The starting design is a nanobody of 113 residues directed at a formylmethanofuran dehydrogenase subunit E domain-containing protein from Coatesbacteria bacterium. All structures and binding effects described here are computational estimates, and none has been tested by experiment.

Target sequence: MKWQRIPVDDIQVVYKRAVGFHGHSGPYLALGVVVGLYGLKKIGSTGYSGIEVVVRCRGNTPDTCFIDGLQVATGCTMGKRNLTWREGDGLSAEFRSGDKHIKFRVIDEYEEMAKNCPDYESGLEIVEEILNTSPEEIVEVIN

Starting nanobody: QVQLQESGGGLVQPGGSLRLSCAASGTDLSRHYTGWYRQAPGKERELVASILSRGKPLYAESVEGRFTISRDNVKNTLYLQMNSLKPEDTAMYYCRDFRTRSWGQGTQVTVSS

In silico complex, binder last:
Amino acid sequence: MKWQRIPVDDIQVVYKRAVGFHGHSGPYLALGVVVGLYGLKKIGSTGYSGIEVVVRCRGNTPDTCFIDGLQVATGCTMGKRNLTWREGDGLSAEFRSGDKHIKFRVIDEYEEMAKNCPDYESGLEIVEEILNTSPEEIVEVIN
Amino acid sequence: QVQLQESGGGLVQPGGSLRLSCAASGTDLSRHYTGWYRQAPGKERELVASILSRGKPLYAESVEGRFTISRDNVKNTLYLQMNSLKPEDTAMYYCRDFRTRSWGQGTQVTVSS
Repeated sequence: MKWQRIPVDDIQVVYKRAVGFHGHSGPYLALGVVVGLYGLKKIGSTGYSGIEVVVRCRGNTPDTCFIDGLQVATGCTMGKRNLTWREGDGLSAEFRSGDKHIKFRVIDEYEEMAKNCPDYESGLEIVEEILNTSPEEIVEVIN
Repeated sequence: QVQLQESGGGLVQPGGSLRLSCAASGTDLSRHYTGWYRQAPGKERELVASILSRGKPLYAESVEGRFTISRDNVKNTLYLQMNSLKPEDTAMYYCRDFRTRSWGQGTQVTVSS
């Protein structure tokens, strides 16, 4: 079977796809895309198949929008059963491909930025900030 | 190398005002995501105000309408104007530059009659 490839170096294209899937723009969606693309780069995957993702966040909106961002950014989905959600505090994702394994979390300051979003227009400015920040400033590797 | 120095704390009566300053050296705060945290005794450090790299201010609900964050790029200084102070605002206040992950040493604000 021949799979498509996630354009891992073009966050703007991927985010546009995420908005098209999700139906609107928002900070948690953007954080999901950042974590997803960074995870693919670090584990050496082009997405869709041969990789599994476990996402952890609280089970309420807007936090669960993080899941949609991860699904679009990685091509791992609940439907293909290669993305699984687990309830928990914070925003984190674990990536597995073959014998490779890496886990990230969004650092507290960027989660707070999303949480303190007061309205939709501020959300667009927060998204702009997130998409234009190096992913190393937004996430940290955890064991 | 990066240094953040807070000042402007002190003792003030309820309803009073203070202006905190955070002077930076070793980094240029212009277009940085920066903010003010506070920590009351026995509590965790909490973000009270931040300013995005493009200048958008964000506030915790508990200080909305009373506090104003600003940045003077010429002086390389972050400010927090605190008005209508309440006893529950009593805390050590810290500035943070998120780009460099730097903290200041803090300045004490005490609101007491």

Residues are numbered sequentially along each chain, not by an antibody scheme, and mutations are always in the nanobody. It sits against an acidic, largely helical face of the target. In CDR1, Y33 lies against target E109, Y110 and M113 and hydrogen bonds to the E109 backbone. In CDR2, L52 meets target M113, I126 and E129, S53 hydrogen bonds to E129, K56 engages S122 and E125, and L58 touches I126. In CDR3, R96 and R99 form salt bridges with target E109 and E137 respectively, F98 rests on E109, and R101 bonds to the E136 backbone. This is the initial working design, against which mutations are judged until a better one replaces it.

The first design combines Y to G at position 33, L to R at position 58 and R to K at position 96, and is computed to be strongly unfavorable. No reliable binding mode emerges. Glycine removes the ring beside target M113, arginine brings charge to the hydrophobic I126, and lysine shortens the partner of E109, but their effects cannot be separated.

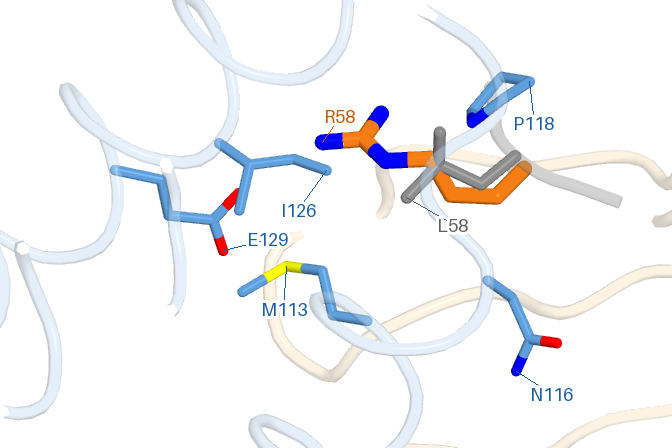
The L to R mutation at position 58, with the old side chain in gray, the new one in orange and target residues, including P118 and I126, in blue. Only one of the repeated predictions is pictured each time, with dashes for its possible hydrogen bonds; the text counts only contacts that most of the models share.

With Y to A at position 33, S to T at position 53 and R to Y at position 99, the predicted effect is negative. Alanine loses the tyrosine's contacts and only grazes target E129. Threonine preserves the hydrogen bonds to E129, while the new tyrosine lies against E137 without a salt bridge. Nanobody R96, F98 and R101 gain some packing, apparently too little to compensate.

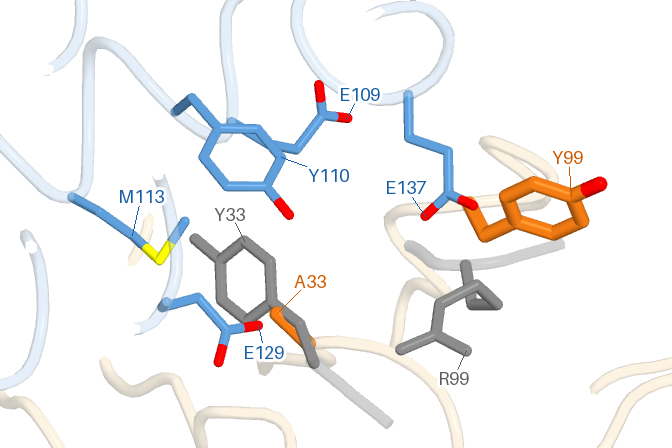
The mutations Y to A at position 33 and R to Y at position 99, with target E109, M113, E129 and E137.

Changing D to T at position 28 leaves predicted affinity essentially unchanged. Neither side chain makes a lasting contact with the target from this part of CDR1, and the mutation is not retained.

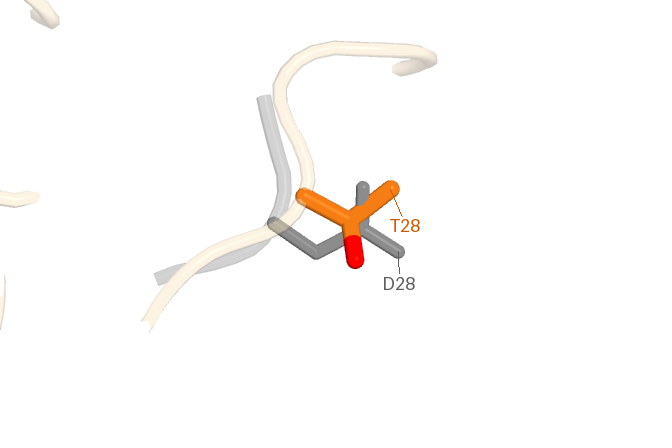
The D to T mutation at position 28, with no target residue near enough to be drawn.

Together, Y to P at position 33, L to W at position 52 and R to E at position 101 are expected to reduce affinity sharply. The complex cannot be modeled with confidence. Losing the tyrosine ring, crowding target M113 and I126 with tryptophan, and adding negative charge near an acidic surface could each contribute.

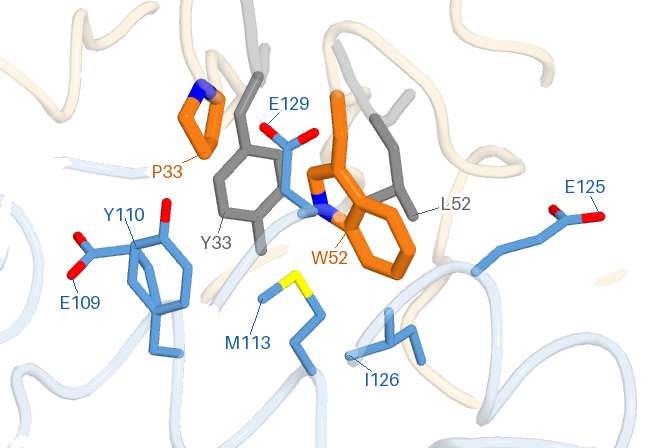
The mutations L to W at position 52 and Y to P at position 33, with target E109, M113, I126 and E129.

The mutation L to M at position 58 is computed to be strongly favorable. The longer, more flexible side chain keeps the contact with target I126 and also reaches S122, and the nanobody shifts. Its Y33 leaves target Y110 for E112, gains a hydrogen bond to N116, and now bonds to E109 through its own backbone, while its K56 loses the bond to S122. The gain may owe as much to this reseating as to methionine itself. This becomes the working design.

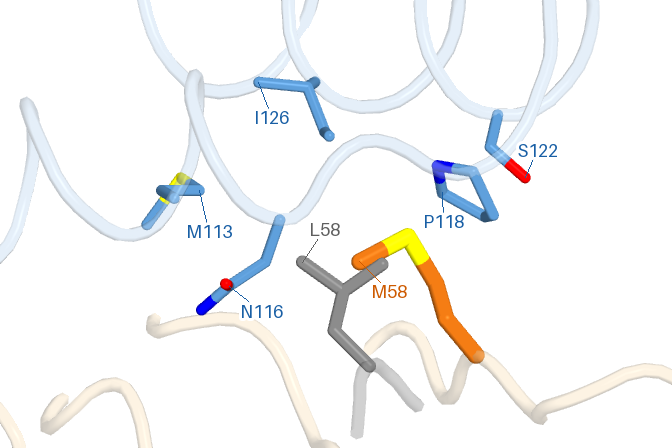
The L to M mutation at position 58, with target P118, S122 and I126.

For S to P at position 53, the predicted effect is positive. Serine in the shifted complex hydrogen bonds to target E109 and E129, whereas proline sets its ring against M113 and E129, and nanobody M58 gains contact with target P118. Nonpolar contact and a stiffer CDR2 plausibly outweigh the lost bonds. Proline joins M58 in the working design.

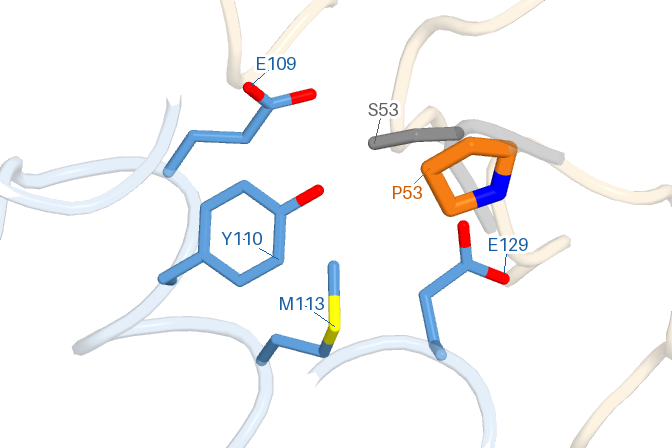
The S to P mutation at position 53, with target E109, M113 and E129.

Replacing L with Y at position 52 is expected to reduce affinity greatly. Leucine fits among target M113, E125 and I126, but the tyrosine design finds no dependable placement. A rigid aromatic ring may be too large for this space.

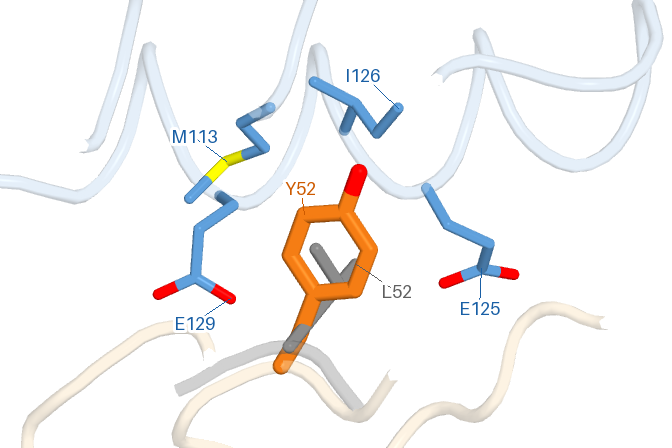
The L to Y mutation at position 52, overlaid on the earlier design's pose, with target M113, E125 and I126.

The predicted effect of Y to N at position 33 is strongly negative. Tyrosine spans target E109, E112 and M113 and bonds to N116, and with asparagine the binding mode becomes uncertain. A small polar group probably cannot supply the same surface or reach.

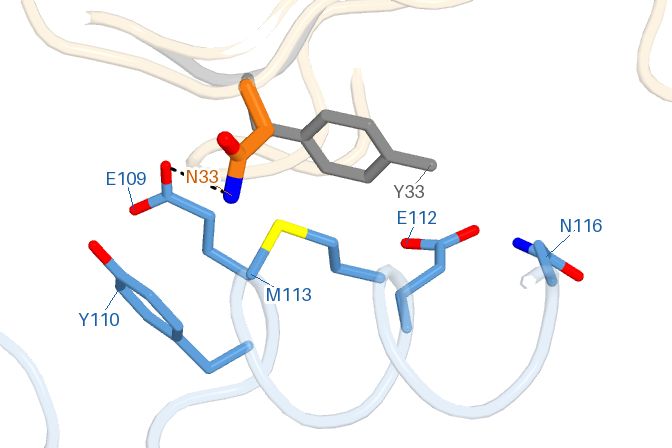
The Y to N mutation at position 33, with target E109, E112, M113 and N116.

A charge reversal, R to E at position 99, is computed to be unfavorable. In the working design this arginine now forms its salt bridge with target E109. Glutamate still touches E109 but brings like charges together, the probable source of the penalty. Nanobody M58 also loses contact with target P118.

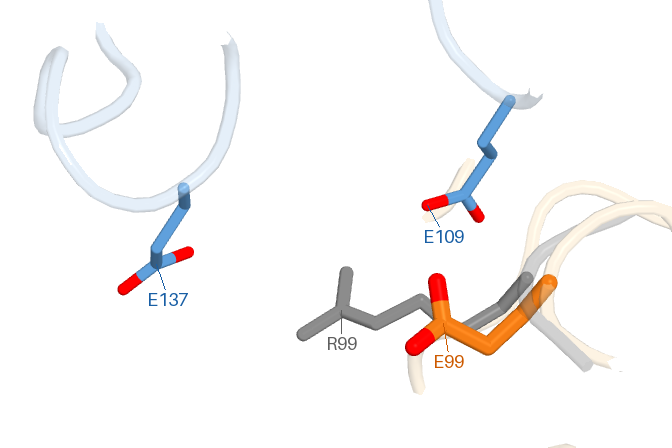
The R to E mutation at position 99, with target E109 and E137.

Exchanging F for M at position 98 has a large negative predicted effect. Phenylalanine covers target E109 and E112, while methionine retains only E109. The flat ring seems better suited to lying across the nonpolar stems of these glutamates.

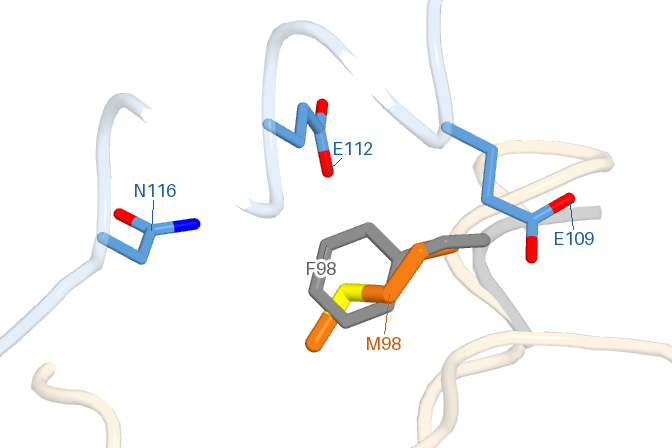
The F to M mutation at position 98, with target E109, E112 and N116.

The mutation L to A at position 52 is computed to be highly unfavorable. No well-defined complex is obtained, perhaps because alanine leaves a gap beside target M113 and I126. Taken with the tyrosine result, this suggests a narrow tolerance for size.

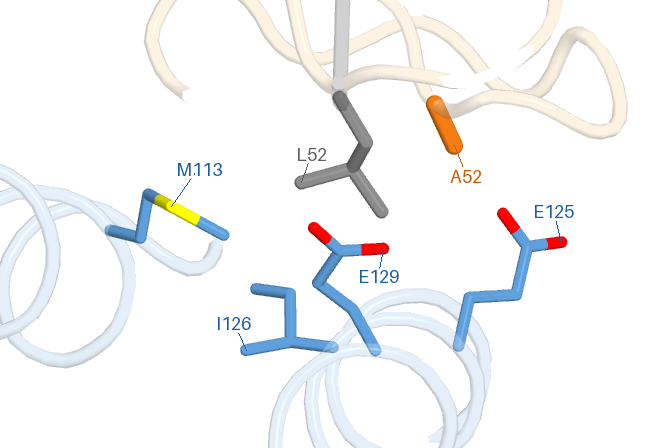
The L to A mutation at position 52, with target M113, E125 and I126.

Combining L to R at position 52, M to A at position 58 and R to K at position 99 is expected to reduce affinity substantially. Arginine still touches target M113 and I126 and forms a salt bridge with E125, lysine keeps the bridge to E109, and alanine retains P118 but loses S122 and I126. The nanobody moves, so that its K56 pairs with target D119, its R101 approaches the like-charged R105, its P53 leaves M113 and E129, and its R54 loses a backbone bond to E129. The new salt bridges apparently do not repay the lost fit.

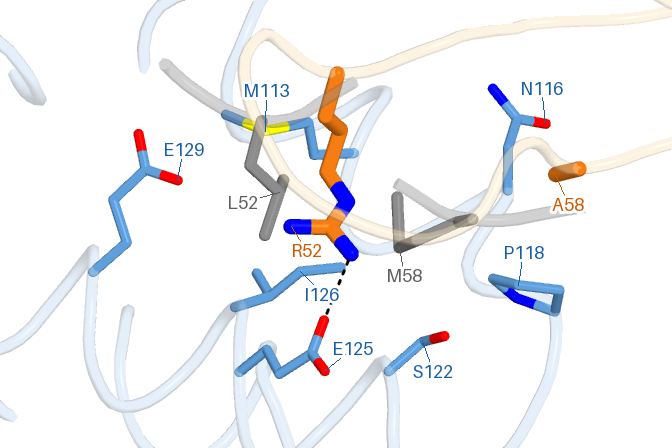
The mutations L to R at position 52 and M to A at position 58, with target M113, P118, E125 and I126.

For F to I at position 98, the predicted effect is strongly negative. The ring over target E109 and E112 is removed, and the nanobody can no longer be placed reliably. As with methionine, hydrophobicity alone appears insufficient.

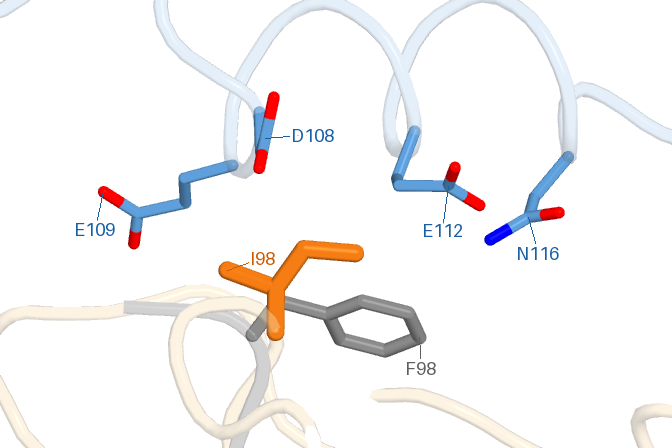
The F to I mutation at position 98, overlaid on the earlier design's pose, with target E109 and E112.

A design carrying Y to R at position 33, L to Q at position 52 and F to I at position 98 is computed to be very unfavorable. It yields no trustworthy complex. The isoleucine has that effect alone, so little can be learned about the polar replacements beside target M113.

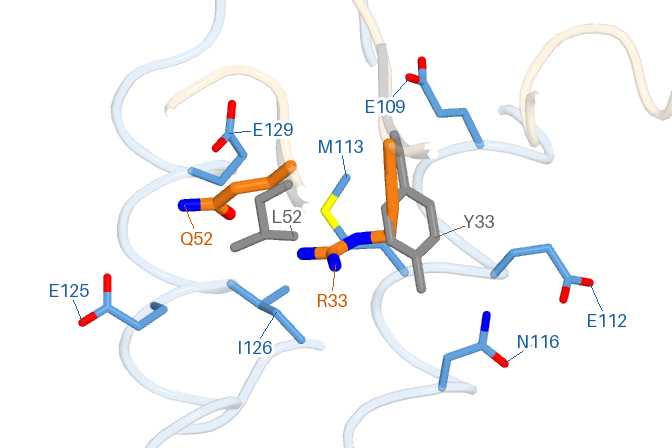
The mutations Y to R at position 33 and L to Q at position 52, overlaid on the earlier design's pose, with target E109, M113 and I126.

Introducing L to F at position 29, M to L at position 58 and R to Q at position 101 is expected to enhance affinity. Position 29 makes no stable target contact before or after. The restored leucine keeps target S122 and I126 and exchanges P118 for E125, while glutamine replaces arginine's contact with D108 by a hydrogen bond to E112. Nanobody R96 gains a salt bridge to target E112 as Y33 loses contact with it. Polar pairing around E112 may explain the gain, though no mutation is isolated. All three are retained.

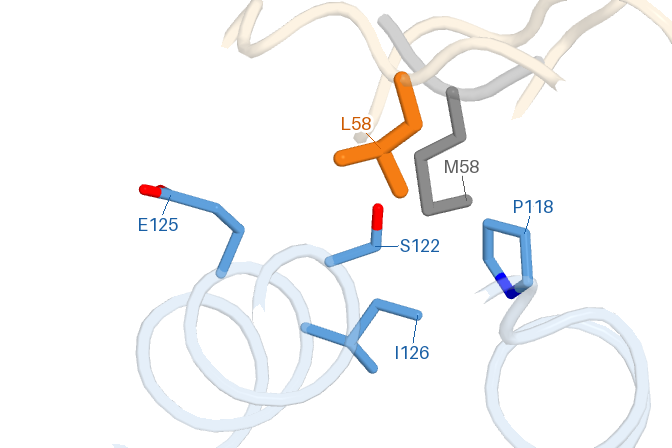
The M to L mutation at position 58, with target P118, S122, E125 and I126.

This design is the best overall, with a confidently modeled interface and much higher predicted affinity than the start. It differs from the start only by F29, P53 and Q101, so the methionine at position 58 proves dispensable in this background.

Final nanobody: QVQLQESGGGLVQPGGSLRLSCAASGTDFSRHYTGWYRQAPGKERELVASILPRGKPLYAESVEGRFTISRDNVKNTLYLQMNSLKPEDTAMYYCRDFRTQSWGQGTQVTVSS

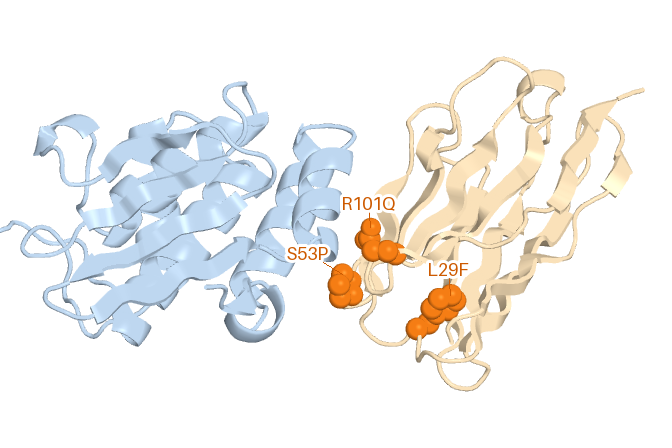
The final complex, with the target in pale blue, the nanobody in pale orange and side chains that differ from the start as orange spheres.

The predictions favor a binder that covers the hydrophobic patch at target M113 and I126 and complements the surrounding glutamates. On the nanobody, this means tyrosine at position 33 reaching target M113 and N116, leucine at 52, proline at 53, leucine or methionine at 58, and phenylalanine at 98 across target E109 and E112. Around them, nanobody K56, R96 and R99 pair with target E125, E112 and E109 respectively, and Q101 hydrogen bonds to E112. The predictions argue against removing either aromatic ring, making position 52 much larger or smaller, placing an acidic residue beside target E109, or trading close packing for additional salt bridges.